The target was a DUF465 domain-containing protein from Desulfovibrionales, shown here as a sequence that may be only one domain of the full protein.

Target sequence: MEQYELDLITKYGDQDPQIKELWEEHLSLERELERFANKPFLSPQEESQMKEIKKRKLAGKSKLQDLLEEYRKREA

The binder was a nanobody, a single antibody domain that meets its target mainly through three loops, CDR1, CDR2 and CDR3.

Starting binder sequence: QVQLQESGGGLVQAGGSLRLSCAASGTISYILLTGWYRQAPGKEREFVATITSGGSTNYADSVKGRFTISRDNAKNTVYLQMNSLKPEDTAVYYCAVSRNPFARTASEYDYWGQGTQVTVSS

The predicted pose of the binder on its target:
Amino acid sequence: MEQYELDLITKYGDQDPQIKELWEEHLSLERELERFANKPFLSPQEESQMKEIKKRKLAGKSKLQDLLEEYRKREA
Amino acid sequence: QVQLQESGGGLVQAGGSLRLSCAASGTISYILLTGWYRQAPGKEREFVATITSGGSTNYADSVKGRFTISRDNAKNTVYLQMNSLKPEDTAVYYCAVSRNPFARTASEYDYWGQGTQVTVSS
């Protein structure tokens, strides 16, 4: 995430529930991934879970970036 | 891995002032909210003040008009200026940071400092 995107989240997130929800989900998925990063070994099931979380995180980030781009355009 | 170092605590007479500092270091990709919390003996940790990366501030009612939170982006440091101190301000003061600028509870903060003691004598 670039700085201008973080600024848009901070500026518009209180008034746009989609921004707030997407950002909070992004952070929740980040916290889940941190739990895997702290383990010395992962089972095959845990590796699959980690990969699915990464996929969800990327999809949510893309949705958020699209939404933030609409706000950026309106500010121009 | 973020490290937070509080400083500026100590013993002060009622009516006096202190300035607390919270210096952040480490590898966090972004901090969008910094908060000060305090905990007196036998009490739960309580909210004092927050500042967003954009500079928006919020204060607990008990400290409004007496405490000022501010930030120095060049130093990655957040300050709490505490004026007109009262004995009831005596506590360990903690700084904390979050990647969530909408955090409303202490459990939503990602990293915490070790705390600095503030003691206000009557």

Residues are numbered sequentially along each chain as shown, not by an antibody numbering scheme. Every structure and every binding effect described here was computed, not measured.

The site lay on helical parts of the target and mixed greasy and charged surface. Leu6, Ile9, Trp23 and Leu27 of the target offered hydrophobic contacts; Thr10 and Gly13 lay among them; Asp14, Lys20, Glu24, Glu30, Arg31 and Glu34 supplied charge. In the starting model, the binder's CDR1 placed Tyr30 against Leu6 and Leu32 against Leu6 and Trp23. CDR3 did most of the remaining work. Its Phe102 lay against Ile9, Gly13, Asp14 and Lys20, Pro101 touched Thr10, and Asn100 hydrogen-bonded to Glu24 while resting on Leu27. Arg99 contacted Leu27, formed salt bridges with Glu30 and Glu34, and hydrogen-bonded to Trp23 through its backbone. Asp110 formed a salt bridge with Arg31. Some charges were less well matched: binder Arg99 lay near target Arg31, Arg104 near Lys20, and Glu108 near Glu24. This starting design was the first current lead.

The first trial made one edit in CDR3, phenylalanine 102 to valine. Predicted binding affinity following the edit turned out lower, and the current lead was kept. Phe102 had covered Ile9, Gly13, Asp14 and the Lys20 side chain of the target. The model did not settle on a reliable placement for Val102, so its contacts could not be read. A plausible inference is that valine, smaller and not aromatic, covered too little of this patch.

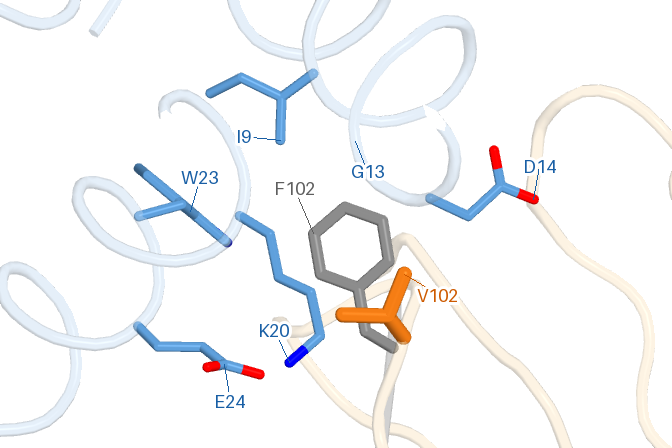
Phenylalanine 102 to valine, with the binder's old side chain in gray, the new one in orange, and target residues including Ile9, Gly13, Asp14 and Lys20 in blue. Only one of the repeated predictions is pictured each time, with dashes for its possible hydrogen bonds; the description keeps to bonds found in a majority of the models.

The second trial paired leucine 32 to isoleucine in CDR1 with glutamate 108 to isoleucine in CDR3. The two edits in the binder were expected to lower affinity for the target by a large margin, so neither was carried forward. Leu32 had rested on Leu6 and Trp23, while Glu108 had sat near the like-charged Glu24. Neither new side chain was placed with confidence. Isoleucine is as greasy as leucine but branches differently, so shape may have mattered at position 32; the pairing leaves the blame unassigned.

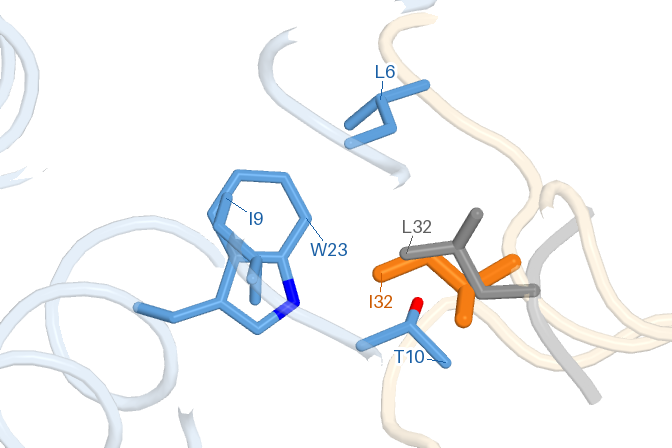
Leucine 32 to isoleucine in the binder, drawn with target residues Leu6, Ile9, Thr10 and Trp23.

The third trial combined tyrosine 30 to asparagine in CDR1 with glutamate 108 to aspartate in CDR3. Outcome of the pair: it was modelled to leave the complex with the target about as stable as before, and the current lead stayed in place. Tyr30 had lain against Leu6, which Asn30 only grazed. Asp108 kept the negative charge of Glu108 but had no lasting contact with the target. The lost tyrosine contact may have been worth little at this stage, although a compensating effect from position 108 cannot be excluded.

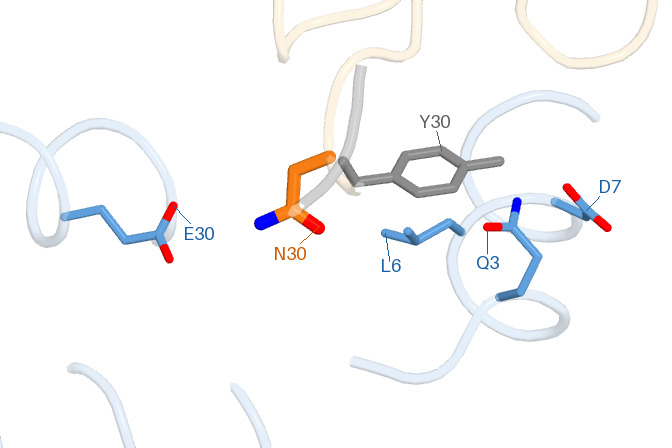
Tyrosine 30 to asparagine in the binder, drawn with target residues Gln3, Leu6, Asp7 and Glu30.

The next trial joined leucine 32 to arginine with glutamate 108 to aspartate. Here is the call for the two edits: predicted binding was down, and the current lead was unchanged. Leu32 had been in contact with Leu6 and Trp23 of the target. Neither replacement had a dependable modelled position, so there were no new contacts to interpret. Arginine is charged and longer than leucine, which probably suited a hydrophobic contact poorly, but this pair did not isolate that effect.

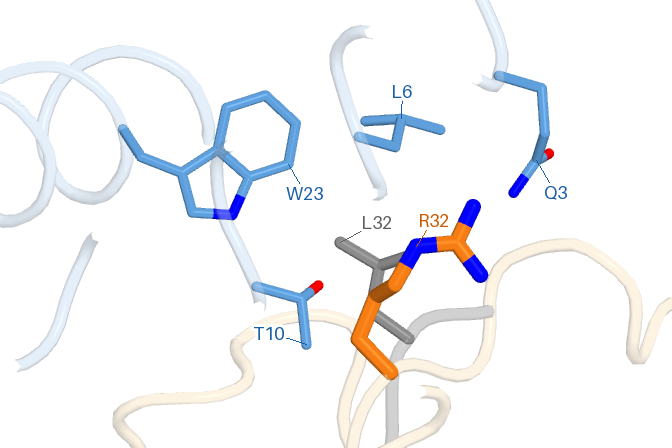
Leucine 32 to arginine in the binder, drawn with target residues Gln3, Leu6, Thr10 and Trp23.

The fifth trial changed tyrosine 30 to tryptophan and phenylalanine 102 to arginine. Predicted binding affinity following these edits turned out much lower, and both were dropped. Tyr30 had touched Leu6, and Phe102 had covered Ile9, Gly13, Asp14 and Lys20. The modelled placements of Trp30 and Arg102 were too uncertain to interpret. One likely contributor was the arginine, which would bring positive charge towards Lys20 and give up the aromatic ring, but the share owed to Trp30 is unknown.

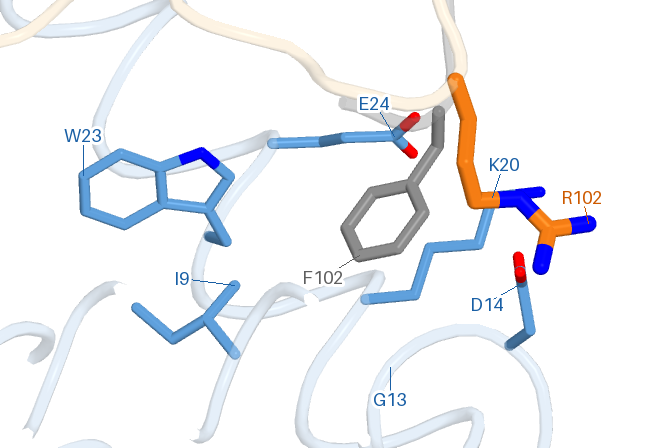
Phenylalanine 102 to arginine, with the variant laid onto the earlier design's pose beside target residues including Ile9, Asp14, Lys20 and Trp23.

The sixth trial made a single CDR3 edit, threonine 105 to arginine. This edit in the binder was expected to raise affinity for the target, and the variant became the current lead. Neither Thr105 nor Arg105 had a steady contact with the target. The changes appeared nearby: Asn100 now packed against Glu24 as well as hydrogen-bonding to it, and Glu108 no longer sat close to that same glutamate. Relief of this like-charge approach may have helped, but the contacts do not fully explain the gain.

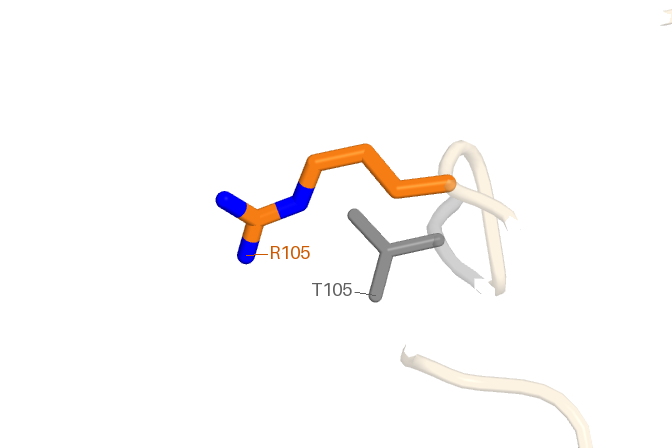
Threonine 105 to arginine in the binder, with no target residue close enough to be drawn.

From this new lead, the seventh trial changed leucine 32 to tyrosine. Outcome of the edit: it was predicted to destabilize the complex with the target severely, and it was not kept. Leu32 had been in contact with both Leu6 and Trp23. Tyr32 had no trustworthy modelled position. Here position 32 was tested alone, so the loss can be assigned to the edit itself. Tyrosine is larger than leucine and carries a polar hydroxyl, either of which could have made it a poor substitute.

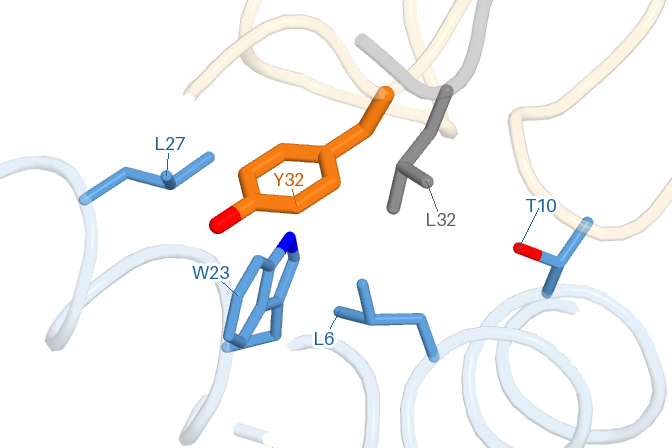
Leucine 32 to tyrosine in the binder, drawn with target residues Leu6, Thr10, Trp23 and Leu27.

The eighth trial turned to CDR2, with threonine 52 to asparagine. Here is the call for the edit: predicted binding was up, and Asn52 was carried forward. Both Thr52 and Asn52 packed against the target's Thr10. The visible differences were at neighboring binder residues: the Tyr30 side chain gained a hydrogen bond to the backbone of Met1, and Ser53 gained one to Thr10. These added polar contacts may account for the improvement, which would make the benefit of Asn52 largely indirect.

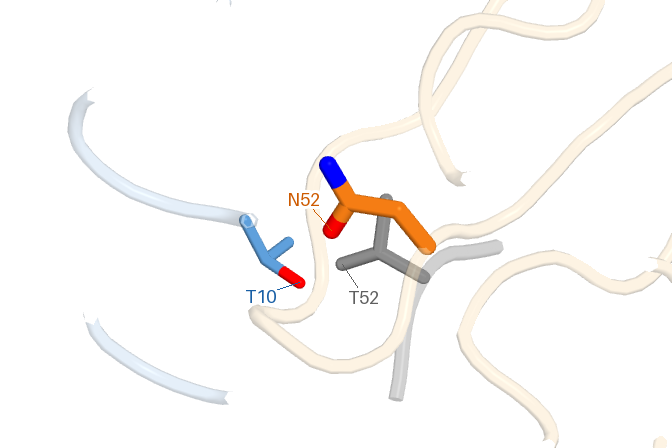
Threonine 52 to asparagine in the binder, drawn with target residue Thr10.

The ninth trial replaced tyrosine 30 with methionine. Predicted binding affinity following the edit turned out about the same, so the current lead kept its tyrosine. Tyr30 had packed on Leu6 and hydrogen-bonded to the backbone of Met1. Met30 lost that hydrogen bond but lay against both Leu6 and Trp23. The added hydrophobic contact probably offset the lost polar one.

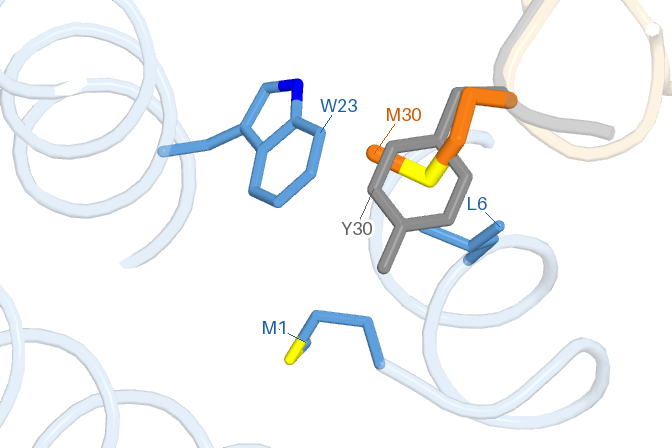
Tyrosine 30 to methionine in the binder, drawn with target residues Met1, Leu6 and Trp23.

The tenth trial combined glycine 54 to valine in CDR2 with arginine 99 to phenylalanine in CDR3. The two edits in the binder were expected to raise affinity for the target, and together they formed the new current lead. Gly54 had only brushed Thr10, whereas Val54 packed on Asp7 and Thr10. Phe99 retained the backbone hydrogen bond to Trp23 and the contact with Leu27, but gave up Arg99's salt bridges with Glu30 and Glu34, along with its closeness to Arg31. Greater hydrophobic contact may have outweighed the lost charge pairing, though the trial did not show how much each edit contributed.

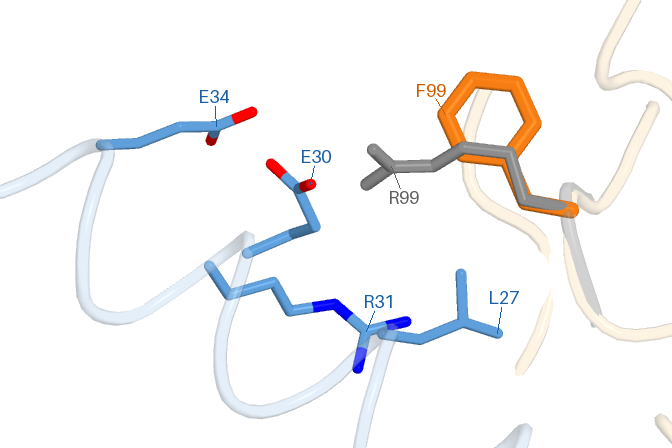
Arginine 99 to phenylalanine in the binder, drawn with target residues Leu27, Glu30, Arg31 and Glu34.

The eleventh trial returned asparagine 52 to threonine. Outcome of the edit: it was predicted to leave the complex with the target essentially unchanged, and the current lead retained Asn52. Thr52 still packed on Thr10. Ser53 lost its hydrogen bond to Thr10, while Phe102 gained a contact with Trp23. These shifts may have balanced out. By this point, then, the choice between asparagine and threonine seemed to matter little.

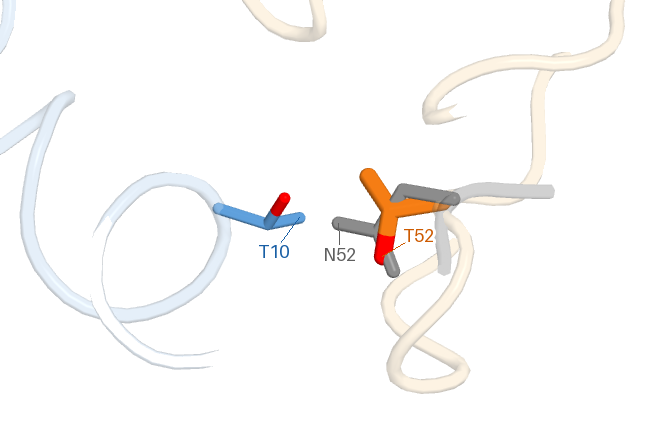
Asparagine 52 to threonine in the binder, drawn with target residue Thr10.

The twelfth trial paired leucine 32 to isoleucine with asparagine 52 to proline. Here is the call for the two edits: predicted binding was sharply down, and the current lead stood. Leu32 had contacted Leu6 and Trp23, and Asn52 had packed on Thr10. Neither replacement could be positioned reliably. Proline restricts the backbone, so it may have disturbed CDR2, but the change at Leu32 could also have contributed.

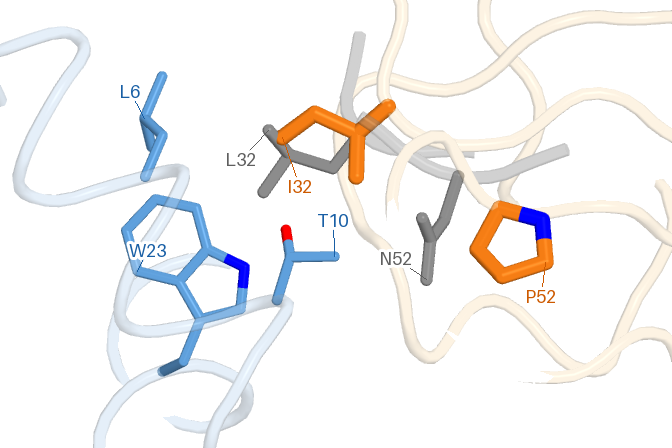
Leucine 32 to isoleucine and asparagine 52 to proline in the binder, drawn with target residues Leu6, Thr10 and Trp23.

The thirteenth trial changed arginine 104 to methionine in CDR3. Predicted binding affinity following the edit turned out about the same, and Arg104 remained in the current lead. By this stage, Arg104 formed a salt bridge with the target's Asp14. Met104 could not form one and made no steady contact of its own. The salt bridge therefore seems to have added little on balance.

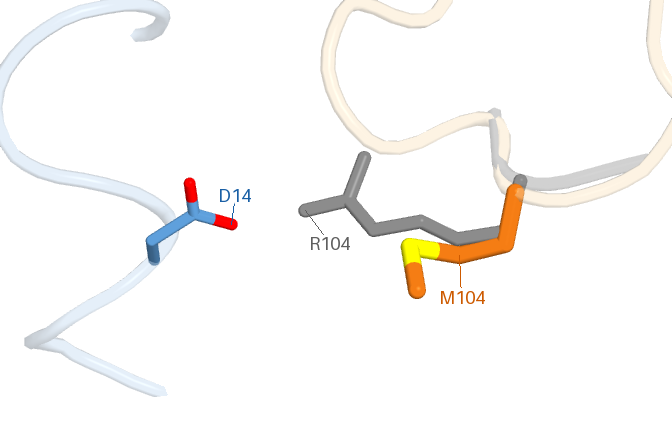
Arginine 104 to methionine in the binder, drawn with target residue Asp14.

The fourteenth trial changed two CDR3 aromatics, phenylalanine 99 to isoleucine and phenylalanine 102 to glutamine. The two edits in the binder were expected to lower affinity for the target greatly, and neither was retained. Phe99 had packed on Leu27, with its backbone hydrogen-bonded to Trp23; Phe102 had covered Ile9, Gly13, Asp14 and Lys20. The new side chains had no reliable modelled placement. Losing two aromatic rings at once probably weakened the hydrophobic contact, but the individual costs remain unknown.

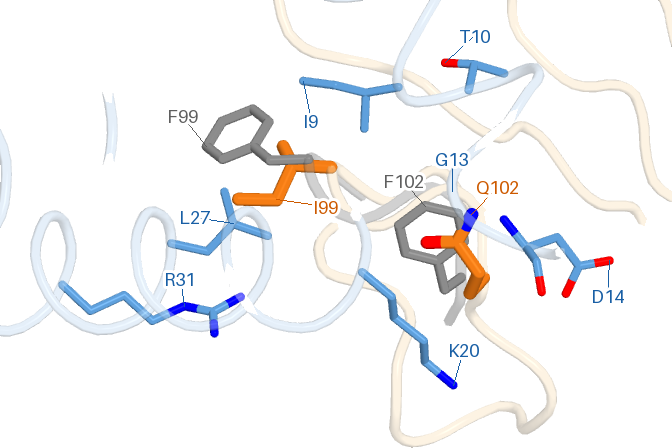
Phenylalanine 99 to isoleucine and phenylalanine 102 to glutamine in the binder, drawn with target residues including Ile9, Asp14, Lys20 and Leu27.

The fifteenth trial changed serine 29 to aspartate and tyrosine 30 to asparagine, both in CDR1. Outcome of the pair: it was predicted to leave the complex with the target at much the same stability, and the current lead was kept. Residue 29 made only slight contact with Gln3 and Leu6 before and after. Asn30 lost Tyr30's hydrogen bond to the Met1 backbone and its packing on Met1, Leu6 and Trp23, keeping just a light touch on Leu6. The contacts alone do not explain why so much could be lost at so little predicted cost.

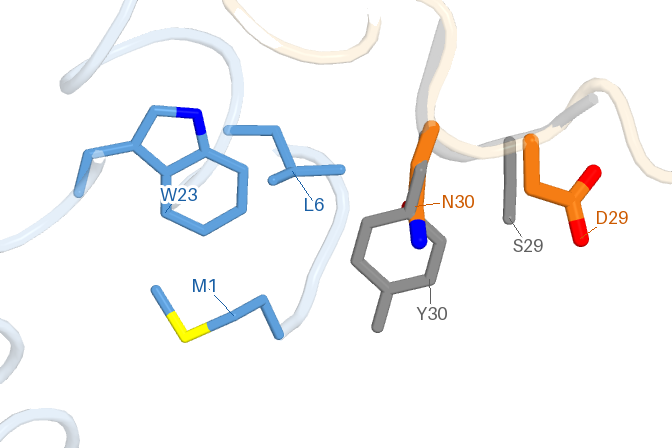
Serine 29 to aspartate and tyrosine 30 to asparagine in the binder, drawn with target residues Met1, Leu6 and Trp23.

The sixteenth trial joined serine 53 to asparagine in CDR2 with alanine 103 to isoleucine in CDR3. Here is the call for the two edits: predicted binding was up, and both entered the current lead. Ser53 had made one hydrogen bond, to Thr10. The Asn53 side chain hydrogen-bonded to Asp7, Thr10 and the backbone of Leu6, and also packed on Thr10. Residue 103 had no steady target contact in either form, while Phe102 gained contact with Thr10. The larger polar side chain at position 53 is the likelier source of the gain, but the edits were not separated.

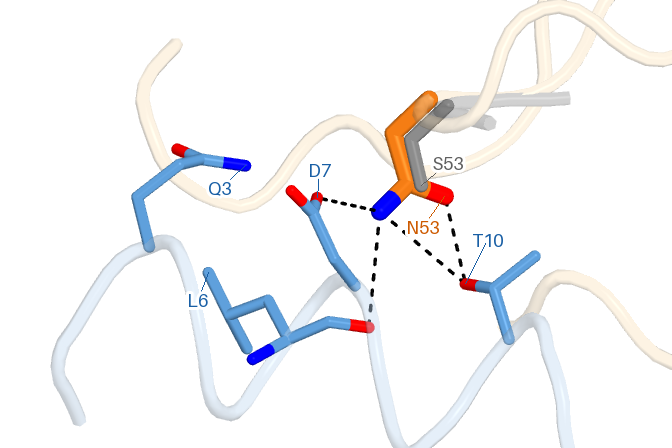
Serine 53 to asparagine in the binder, drawn with target residues Gln3, Leu6, Asp7 and Thr10.

The seventeenth trial changed tyrosine 30 to aspartate and phenylalanine 102 to isoleucine. Predicted binding affinity following these edits turned out far lower, and the current lead was left as it was. Asp30 gave up the Met1 hydrogen bond and the Trp23 contact, and merely skimmed Leu6. Ile102 still packed on Gly13, Asp14 and Lys20, but no longer on Ile9 or Thr10. Asn53 also lost its hydrogen bond to the Leu6 backbone, and Asn100 its packing on Glu24. The smaller, non-aromatic side chain at 102 may have covered the site less fully, though Asp30 could share the blame.

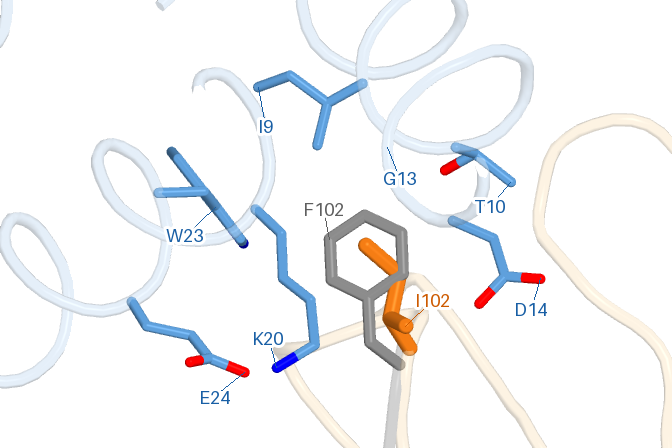
Phenylalanine 102 to isoleucine in the binder, drawn with target residues including Ile9, Thr10, Lys20 and Trp23.

The eighteenth trial combined tyrosine 30 to phenylalanine with asparagine 100 to serine. The two edits in the binder were expected to lower affinity for the target, and neither was adopted. Phe30 packed on Met1, Leu6 and Trp23 but lost the hydrogen bond to Met1. Ser100 lost Asn100's hydrogen bond to Glu24 and made only light contact with Trp23, Glu24 and Leu27. Phe102 also lost its contact with Thr10. The shorter serine may have reached Glu24 less well, but the two edits were not tested apart.

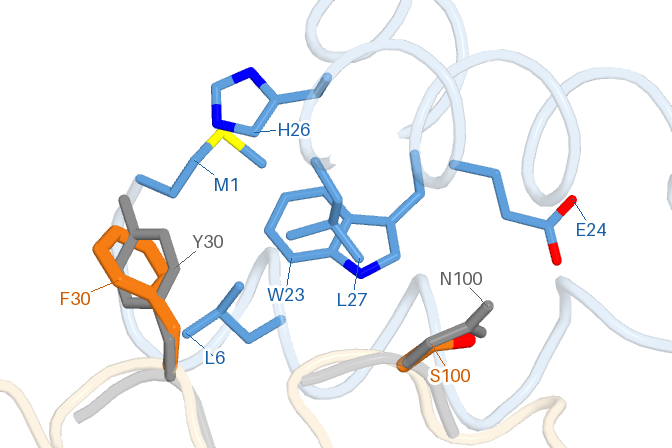
Tyrosine 30 to phenylalanine and asparagine 100 to serine in the binder, drawn with target residues including Met1, Leu6, Trp23 and Glu24.

The best design overall was therefore the lead established in the sixteenth trial. It differed from the start by Asn52, Asn53, Val54, Phe99, Ile103 and Arg105, and was predicted to bind far better than the starting design.

Final binder sequence: QVQLQESGGGLVQAGGSLRLSCAASGTISYILLTGWYRQAPGKEREFVATINNVGSTNYADSVKGRFTISRDNAKNTVYLQMNSLKPEDTAVYYCAVSFNPFIRRASEYDYWGQGTQVTVSS

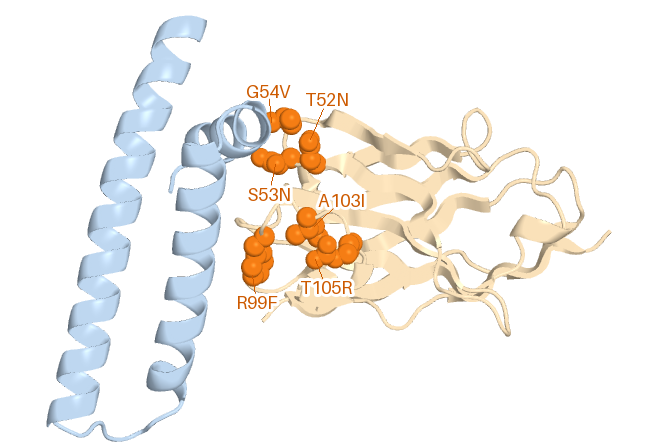
The whole final complex, with the target in pale blue, the binder in pale orange, and the side chains that differ from the start as orange spheres.

For this target, the predictions favor a binder that covers the hydrophobic surface with well-fitted side chains and places polar groups around it. Position 32 is the most sensitive point in CDR1. Leucine, resting on Leu6 and Trp23, is favored; tyrosine alone was strongly unfavorable, and isoleucine and arginine appeared only in losing pairs. At position 102, phenylalanine is favored across Ile9, Thr10, Gly13, Asp14 and Lys20. Valine alone was worse, and pairs containing arginine, glutamine or isoleucine were much worse.

In CDR2, the predictions favor asparagine at 53, with its hydrogen bonds to Asp7, Thr10 and the Leu6 backbone, and valine at 54, packed on Asp7 and Thr10. Both arrived with partners, so their separate value is unproven. Position 52 accepts asparagine or threonine, while proline is best avoided, with the caution that it was tried only alongside a change at Leu32. In CDR3, phenylalanine at 99 suits Leu27 in the model, and asparagine at 100 is a sensible choice for reaching Glu24, though neither was tested alone.

Position 30 is more forgiving. Tyrosine makes the fullest contacts, but methionine alone and asparagine in two pairs came out about even. Arg104's salt bridge with Asp14 also appears dispensable. Arginine at 105 is favored despite having no steady target contact, a reminder that a useful edit need not touch the target. What to avoid, above all, is trading the fitted side chains at 32 and 102 for others merely because they are greasy or charged. Whether any of these designs binds in reality remains unknown.